Side-chain replacements in a nanobody designed against ribonuclease VapC

The binder covers a largely helical surface of the bacterial ribonuclease VapC, where a hydrophobic patch is bordered by charged side chains and a short loop. The binder is a nanobody of 118 residues, and numbering runs sequentially along each chain rather than by an antibody scheme. All structures and binding outcomes here are computed, and none has been measured.

Target sequence: MILDTSGLLAAIDSDQRSHAAARRAIEADGGPFILSPFVLAELDYLLATRVGRGAQLALLDEVGRGAYRLERFTATDVARATEVLRRYEDLDLGLTDASNVVLSRRHGVSDILTLDERHFRVLSAAENRPFRLLPADL

Starting binder sequence: EVQLVESGGGLVQAGGSLRLSCAASGFTFKNSYMGWYRQAPGKQRVVVASITLIGGRQYPDSVKGRFTISRDNAKNTVYLQMNSLKPEDTAVYYCAKFPATPDELDHWGQGTQVTVSS

A model of the two together, with the target as the first chain:
């Protein structure tokens, strides 16, 4: 399962309407939980500002212990992400969304934890397949 | 102070089931990396289940498909459902709060004995 920023925030922040559904999707998945470094950076900011420093540090501690598959992202991977941005220029994608596409193709994984249906309904996952958007597609 | 109190251990026949519970206090439970480990006589402690703050679960192959970890953040409680128990599962089972780094000591409870008879 690929972890997108909005989906991971929903799983952590109990005030999110999708909190219970996001947690059920994670609990039904056997892993690995694939984490883009750009998603981690966005979530670090959002947890510190919207949820609290306790949640921010708790996530970083779990990542540092290896509970998630924190992916490397090289210059070649940035070039691959840029190709995604050019192909889908009308979607107004950011590097973070494109990084999840690159990681989907690297691992052959089409399951993504996200609330961003506007982007991920249009983007192609591994092997030119549609993403399965969790928790929406449960 | 961190306190973890295990319960639900006992004697069970092979093929049977047990459900362990762990009552947690003294920390922000919803932000914790929790798990279970076991120690058989003369063996090192080994992790048999872990659960992240988001509910992601991991198991070694020896118990995968038989054991299920869960958490209830409203009750500050971790559970271990153990099915299809084998004599090899005989051990003391400890609830654990995992630290940020592997170099730090885990917090664990007093343990609960699980004995599986053939």
């Amino acid at each position: 399962m690929i972890l997108d920023t909005s989906g991971l925030l929903a799983a952590i922040d109990s005030d999110q309407r999708s909190h219970a559904a996001a947690r059920r999707a994670i609990e039904a998945d056997g892993g690995p939980f694939i984490l883009s470094p750009f998603v981690l950076a966005e979530l670090d900011y959002l947890l510190a500002t919207r949820v609290g420093r306790g949640a921010q540090l708790a996530l970083l501690d779990e990542v540092g212990r290896g509970a998630y598959r924190l992916e490397r992202f090289t210059a070649t991977d940035v070039a691959r992400a840029t190709e995604v941005l050019r192909r889908y220029e009308d979607l107004d994608l950011g590097l973070t969304d494109a990084s999840n596409v690159v990681l989907s193709r690297r691992h052959g994984v089409s399951d993504i934890l996200t609330l961003d249906e506007r982007h991920f309904r249009v983007l192609s996952a591994a092997e030119n397949r549609p993403f399965r958007l969790l928790p929406a597609d449960l | 102070e961190v306190q973890l109190v295990e319960s639900g251990g006992g004697l069970v026949q092979a093929g049977g089931s047990l459900r362990l519970s762990c009552a947690a206090s003294g920390f922000t439970f919803k932000n914790s990396y929790m798990g279970w480990y076991r120690q058989a006589p003369g063996k090192q402690r080994v992790v048999v289940a872990s659960i992240t703050l988001i509910g992601g679960r991991q198991y070694p192959d020896s118990v995968k498909g038989r054991f299920t970890i869960s958490r209830d953040n409203a009750k500050n409680t971790v559970y271990l459902q153990m099915n299809s128990l084998k004599p090899e599962d005989t051990a003391v089972y400890y609830c654990a709060k995992f630290p940020a780094t592997p170099d730090e000591l885990d917090h664990w409870g007093q343990g609960t004995q699980v004995t599986v008879s053939s």

In the starting model, the binder's CDR2 loop lays Leu53 and Ile54 against target Leu8, Ala11, Ile12, Ile26, Ala58, Glu62 and Tyr68. Binder Asn31 and Tyr33 in CDR1, along with part of CDR3, meet the target stretch from Ala58 to Ala67. Each step makes replacements in the baseline, meaning the best design so far, and is compared with it.

Step 1. Binding by the Tyr33Val/Thr101Asp variant is predicted to trail that of the baseline by a wide margin. Binder Tyr33 originally rests on target Glu62, Arg65 and Ala67, while Thr101 in CDR3 only grazes Arg65. The variant cannot be placed reliably on the target, so loss of the aromatic ring is only a plausible cause. Neither replacement is kept.

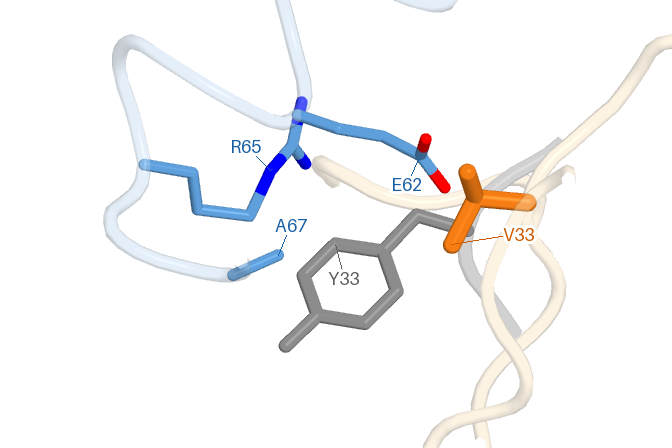
Tyr33Val beside target Glu62, Arg65 and Ala67, with the old side chain in gray, the new one in orange and target residues in blue. These views use one predicted model apiece and draw its polar contacts as dashes; the description keeps to bonds found in a majority of the models.

Step 2. Carrying Leu53His and Ile54Tyr, the binder forms a modelled interaction far weaker than that of the baseline. The original aliphatic pair covers the hydrophobic patch around target Ile12. Bulkier, more polar rings may fit this patch poorly, although the variant yields no dependable binding geometry to inspect. The baseline stands.

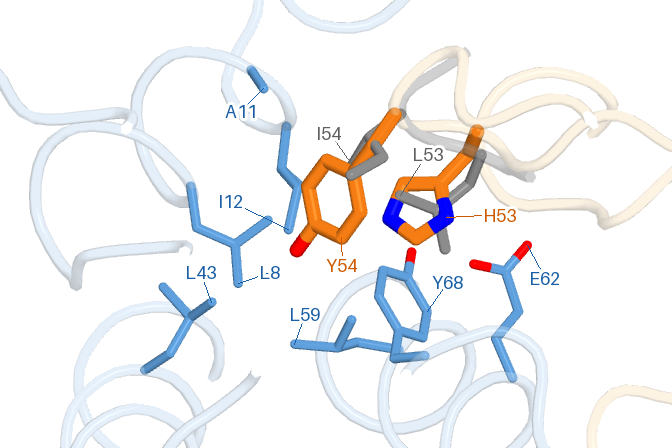
Leu53His and Ile54Tyr laid onto the earlier design's pose, near target Leu8, Ala11, Ile12, Glu62 and Tyr68.

Step 3. With Tyr33Ala and Phe98Trp, the binder is expected to bind less tightly. Ala33 still touches target Glu62 but no longer reaches Arg65 or Ala67. In CDR3, Trp98 trades packing against Arg65 for a hydrogen bond from its own backbone. Contacts elsewhere with target Ala58, Asp61 and Tyr68 also lapse, suggesting a general loosening, and the pair is discarded.

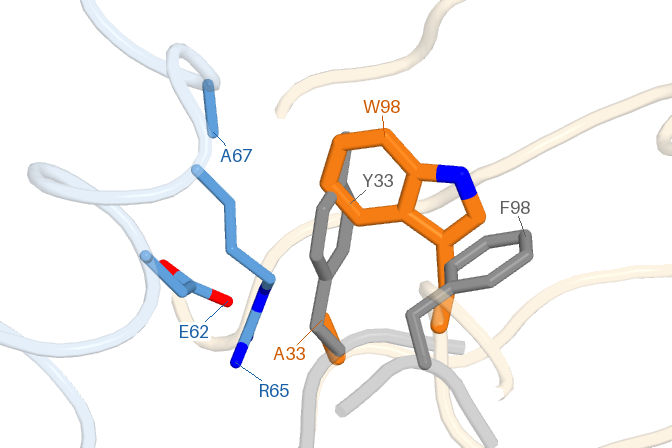
Tyr33Ala and Phe98Trp with target Glu62, Arg65 and Ala67.

Step 4. The Asn31Tyr/Gly56Ala/Ala100Ser variant is predicted to bind more tightly than the baseline. Whereas Asn31 meets only target Ala58, Tyr31 also covers Gly54 and Ala55, small helix residues that leave room for a flat ring. Binder Ala56 settles against target Phe33, and Ser100 preserves the contact with Asp61. Binder Thr52 gains a hydrogen bond to Tyr68, while Ile54 loses touch with Leu8. Added packing probably helps, though no single replacement can be credited. All three enter the baseline.

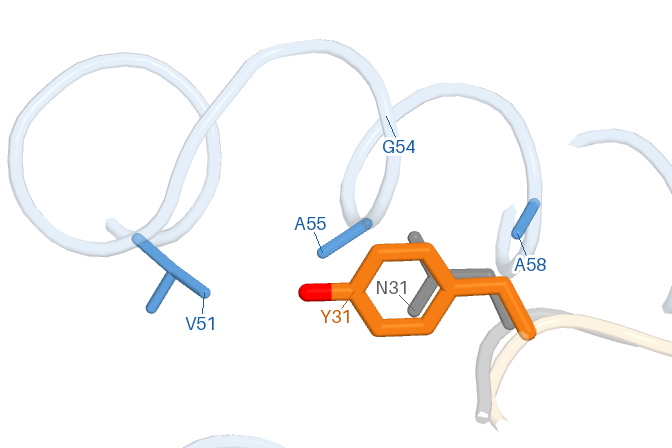
Asn31Tyr with target Val51, Gly54, Ala55 and Ala58.

Step 5. Computed binding by the Gly55Leu/Ser100Thr variant resembles that of the baseline. Leu55 in CDR2 leans on target Arg23 and Glu27, which glycine scarcely reaches, while Thr100 draws back from Asp61. Binder Gln58 gains a hydrogen bond to the target Gly66 backbone, and framework Arg71 no longer lies near the like-charged Arg23. These shifts bring no evident net gain, and the baseline is retained.

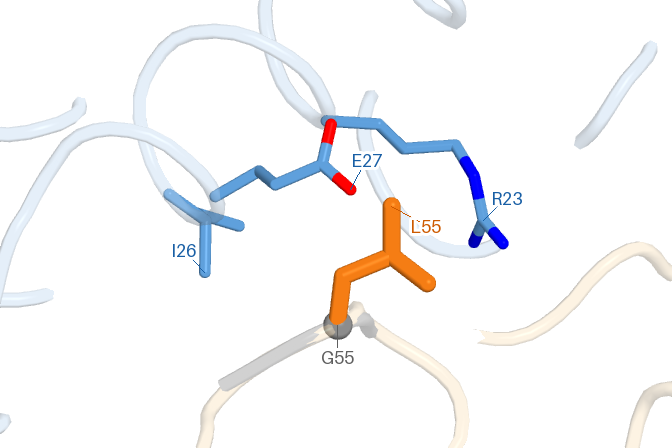
Gly55Leu with target Arg23, Ile26 and Glu27.

Step 6. Carrying Tyr33Arg and Gly55Glu, the binder forms a predicted interaction weaker than that of the baseline. Arg33 keeps only target Ala67, giving up Glu62 and Arg65. Glu55 makes a salt bridge with target Arg23 but also approaches Glu27. Repulsion there and the lost ring contacts may together outweigh the new ion pair. Both replacements are dropped.

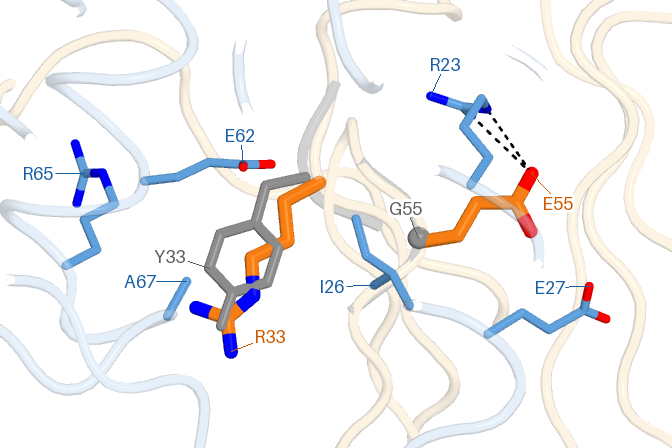
Tyr33Arg and Gly55Glu with target Arg23, Glu27, Glu62, Arg65 and Ala67.

Step 7. With Ala56Trp, Arg57Asn and Thr101Ser, the binder is expected to bind much less tightly. In the baseline, Ala56 touches target Phe33, Arg57 lies along Glu27 and hydrogen-bonds to its backbone, and Thr101 is peripheral. Tryptophan may be too large and asparagine too short, but the variant's placement is too uncertain to tell. None is adopted.

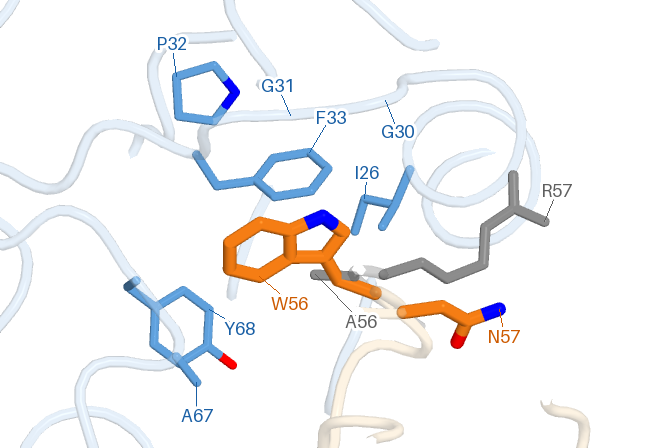
Ala56Trp and Arg57Asn with target Ile26, Gly30, Phe33 and Tyr68.

Step 8. The Tyr31Asp/Arg57Tyr variant is computed to bind far less tightly than the baseline. Asp31 barely reaches target Gly54, Ala55 and Ala58, all of which the tyrosine covers. Tyr57 hydrogen-bonds to the backbone of target Glu27 and Asp29, and the binder's Ile54 backbone gains a bond to Arg23. The extra bonds apparently fail to offset the lost packing, and the baseline is unchanged.

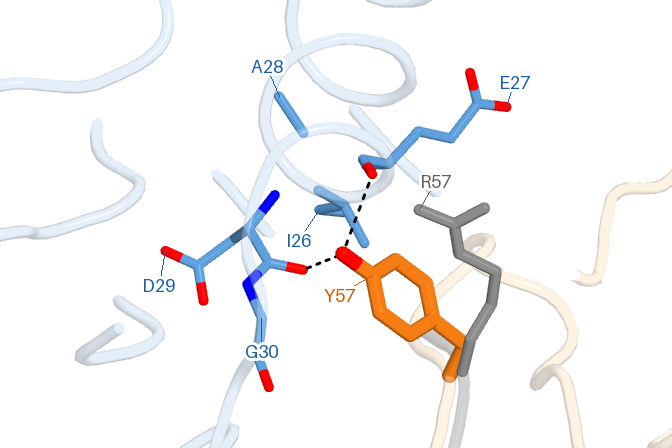
Arg57Tyr with the target segment from Ile26 to Gly30.

Step 9. Predicted binding by the Tyr31Thr/Ile54Val/Gln58Leu variant trails that of the baseline. Thr31 retains only a glancing contact with target Ala58. Val54 keeps the isoleucine's hydrophobic partners and adds Leu8, while Leu58 touches target Ala67 but cannot hydrogen-bond to its backbone as glutamine does. Positions 31 and 58 thus seem the likelier causes, and the variant is set aside.

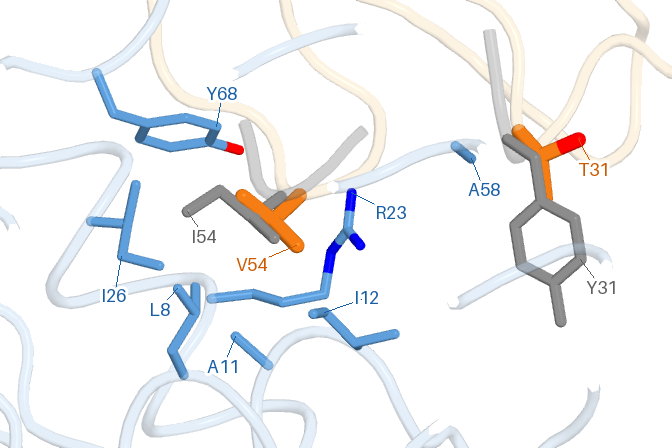
Ile54Val and Tyr31Thr with target Leu8, Ala11, Ile12, Ile26, Ala58 and Tyr68.

Step 10. Carrying Leu53Met and Asp103Glu, the binder forms a modelled interaction stronger than that of the baseline. Met53 keeps the leucine's contacts with target Ile12, Ala58 and Glu62, and its backbone hydrogen bonds, while also reaching Leu59. The binder's Ile54 backbone gains a bond to Arg23, although Tyr31 leaves Ala58. Position 103 in CDR3 has no lasting target contact in either form, so the longer, flexible methionine is the probable contributor, though it is not tested alone. Both replacements join the baseline.

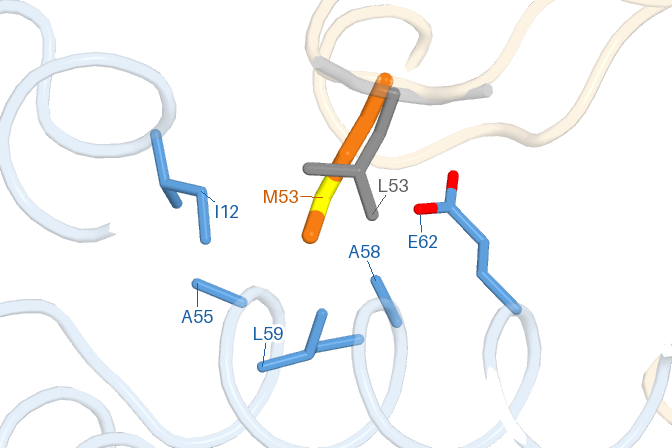
Leu53Met with target Ile12, Ala58, Leu59 and Glu62.

Step 11. With Met53Glu, Ser100Met and Leu105Ile, the binder is expected to bind far less tightly. Glu53 loses target Ala58 and Leu59 and brings a negative charge close to Glu62, probably a costly arrangement in a partly hydrophobic site. Met100 only brushes Arg65, and position 105 stays off the interface. Binder Lys30 and Tyr31 gain contacts with target Ser14 and Val51, respectively, but Gln58 loses its bond to Ala67. The baseline stands.

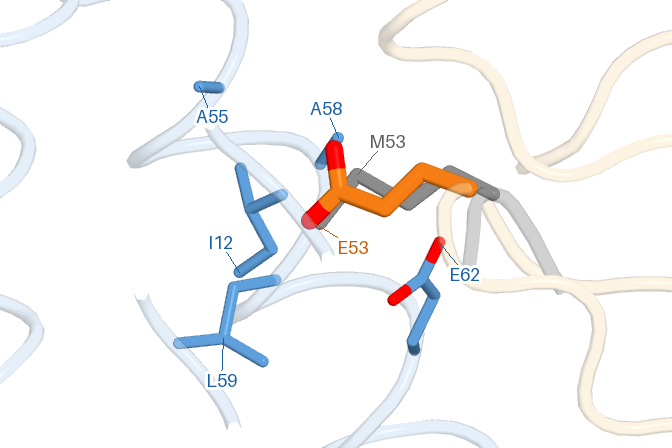
Met53Glu with target Ile12, Ala58, Leu59 and Glu62.

Step 12. The Tyr31Met/Tyr33Phe variant is predicted to bind less tightly than the baseline. Met31 touches target Ala55 but loses Gly54. Phe33 preserves the tyrosine's packing against Glu62, Arg65 and Ala67, and binder Gln58 adds packing against Ala67. The contacts therefore point toward the missing ring at position 31. Neither replacement is kept.

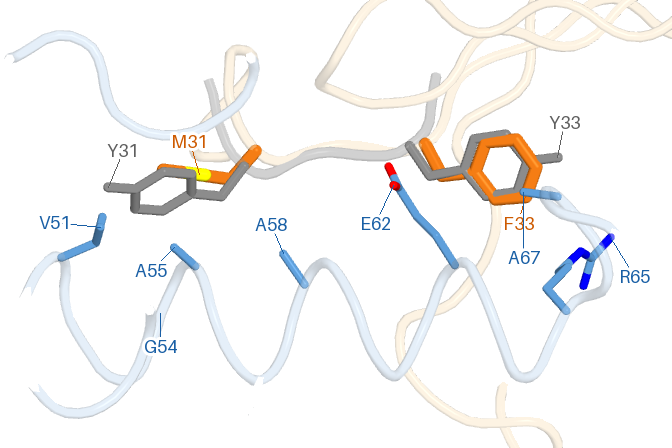
Tyr33Phe and Tyr31Met with target Gly54, Ala55, Glu62, Arg65 and Ala67.

Step 13. Modelled binding by the Thr52Gln/Ser100Thr variant falls far behind that of the baseline. In CDR2, Gln52 exchanges the threonine's packing and hydrogen bond with target Tyr68 for a bond to Glu62 and contact with Ala67. Binder Ile54 and Gln58 lose their bonds to Arg23 and Ala67, suggesting that the longer side chain displaces the loop. Position 100 remains marginal, and the pair is discarded.

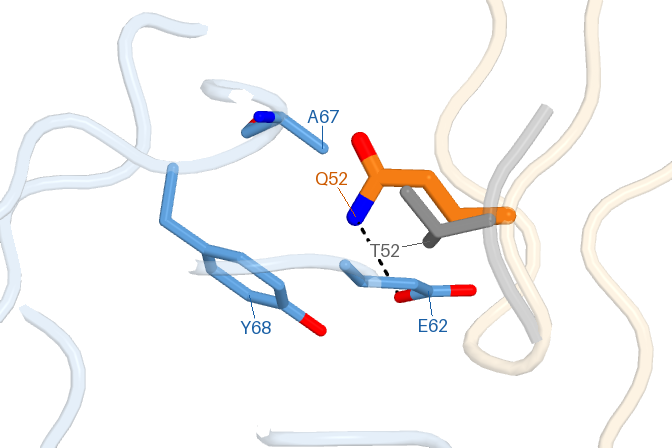
Thr52Gln with target Glu62, Ala67 and Tyr68.

Step 14. Carrying Tyr33Phe and Phe98Val, the binder forms an interaction predicted to roughly match that of the baseline. Phe33 still covers target Glu62, Arg65 and Ala67, and Val98 still meets Arg65. The binder's Pro99 backbone gains a hydrogen bond to Arg65 as Gln58 loses its bond to Ala67. The Tyr33 hydroxyl appears dispensable, which supports the reading of step 12. The baseline is retained.

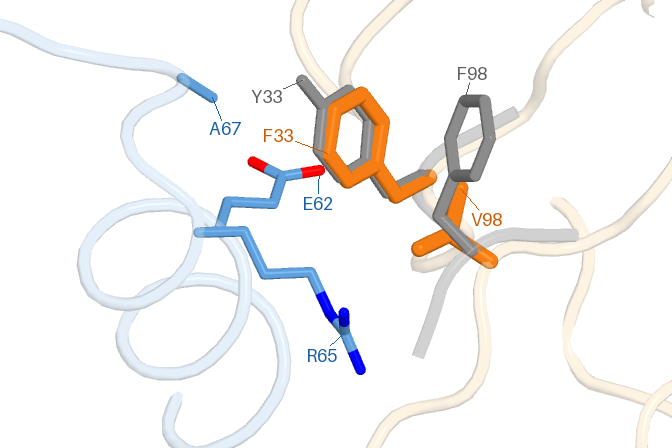
Tyr33Phe and Phe98Val with target Glu62, Arg65 and Ala67.

Step 15. With Tyr31Ser, Met53Asn and Arg57Tyr, the binder is expected to bind much less tightly. In the baseline, Tyr31 covers target Gly54 and Ala55, Met53 reaches Ile12 and Leu59, and Arg57 holds Glu27. Small polar residues at 31 and 53 would plausibly sacrifice packing, but no trustworthy complex emerges to confirm this. None is carried forward.

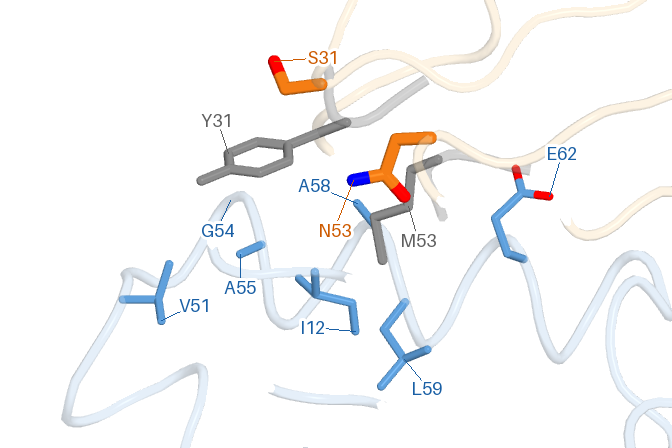
Met53Asn and Tyr31Ser with target Ile12, Gly54, Ala55, Ala58 and Leu59.

Step 16. The Gly55Tyr/Arg57Tyr/Glu103Gln variant is computed to bind less tightly than the baseline. Unlike glycine, Tyr55 presses against target Ile26, Phe33 and Tyr68 and hydrogen-bonds to the Ala67 backbone. Position 57 shifts from target Glu27 to Gly66 and Ala67, and Gln103 makes no stable contact. Binder Tyr33 loses Glu62 and Ala67, and Thr52 loses its bond to Tyr68, so the new rings may crowd out established contacts. The baseline is unchanged.

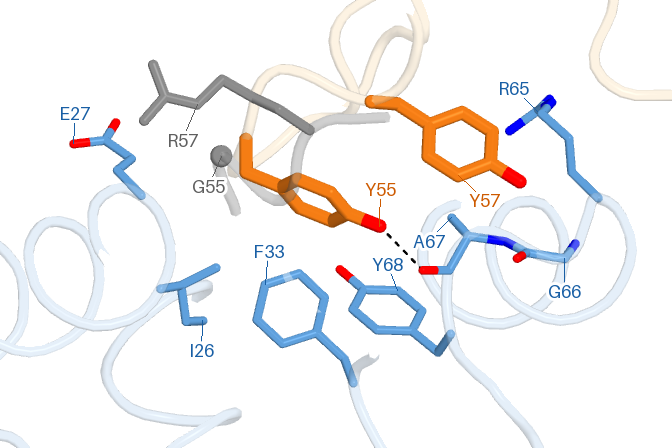
Gly55Tyr and Arg57Tyr with target Ile26, Glu27, Phe33, Gly66, Ala67 and Tyr68.

Step 17. Predicted binding by the Tyr31Phe/Thr52Gln variant trails that of the baseline by a large margin. Phe31 keeps target Gly54 and Ala55. Gln52 hydrogen-bonds to target Tyr68 but packs against Glu62 and Ala67, and binder Ile54 and Gln58 again lose their bonds to Arg23 and Ala67. The resemblance to step 13 implicates glutamine, although neither step isolates it. Both replacements are dropped.

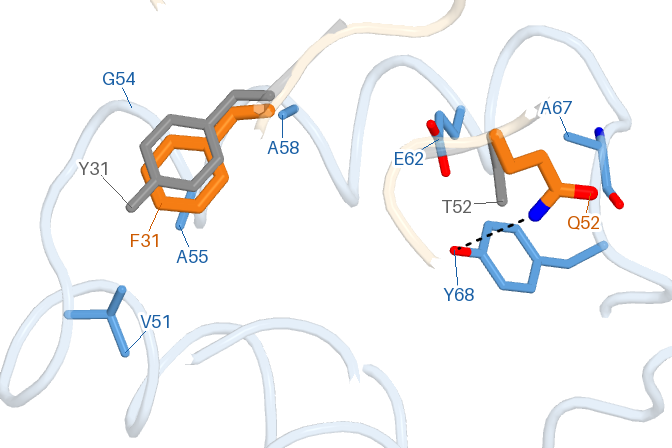
Tyr31Phe and Thr52Gln with target Gly54, Ala55, Glu62, Ala67 and Tyr68.

The best design overall comes from step 10 and carries Asn31Tyr, Leu53Met, Gly56Ala, Ala100Ser and Asp103Glu. It is predicted to bind more tightly than the starting design, and its interface is modelled with moderate confidence.

Final binder sequence: EVQLVESGGGLVQAGGSLRLSCAASGFTFKYSYMGWYRQAPGKQRVVVASITMIGARQYPDSVKGRFTISRDNAKNTVYLQMNSLKPEDTAVYYCAKFPSTPEELDHWGQGTQVTVSS

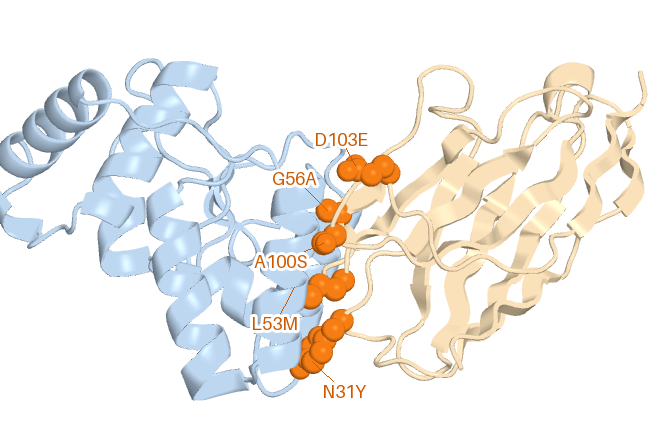
The whole final complex, with the target in pale blue, the binder in pale orange and side chains that differ from the start as orange spheres.

Because every step combines replacements, preferences at single positions remain inferences. The predictions favor an interface centered on CDR2, with methionine at binder position 53 reaching target Leu59 and an aliphatic residue at 54 on the patch around Ile12. Around this core they favor compact threonine at 52 against target Tyr68 and alanine at 56 against Phe33, with binder Arg57 and Gln58 bonding to the target backbone. In CDR1 they favor aromatic rings: tyrosine at 31 over target Gly54 and Ala55, and tyrosine or phenylalanine at 33 across Glu62, Arg65 and Ala67. Leucine at binder position 55 and valine at 98 appear tolerated. The predictions disfavor polar or charged residues at 53, glutamine at 52, loss of either CDR1 ring, and new aromatic bulk at positions 54 to 57, even when such changes bring an extra hydrogen bond.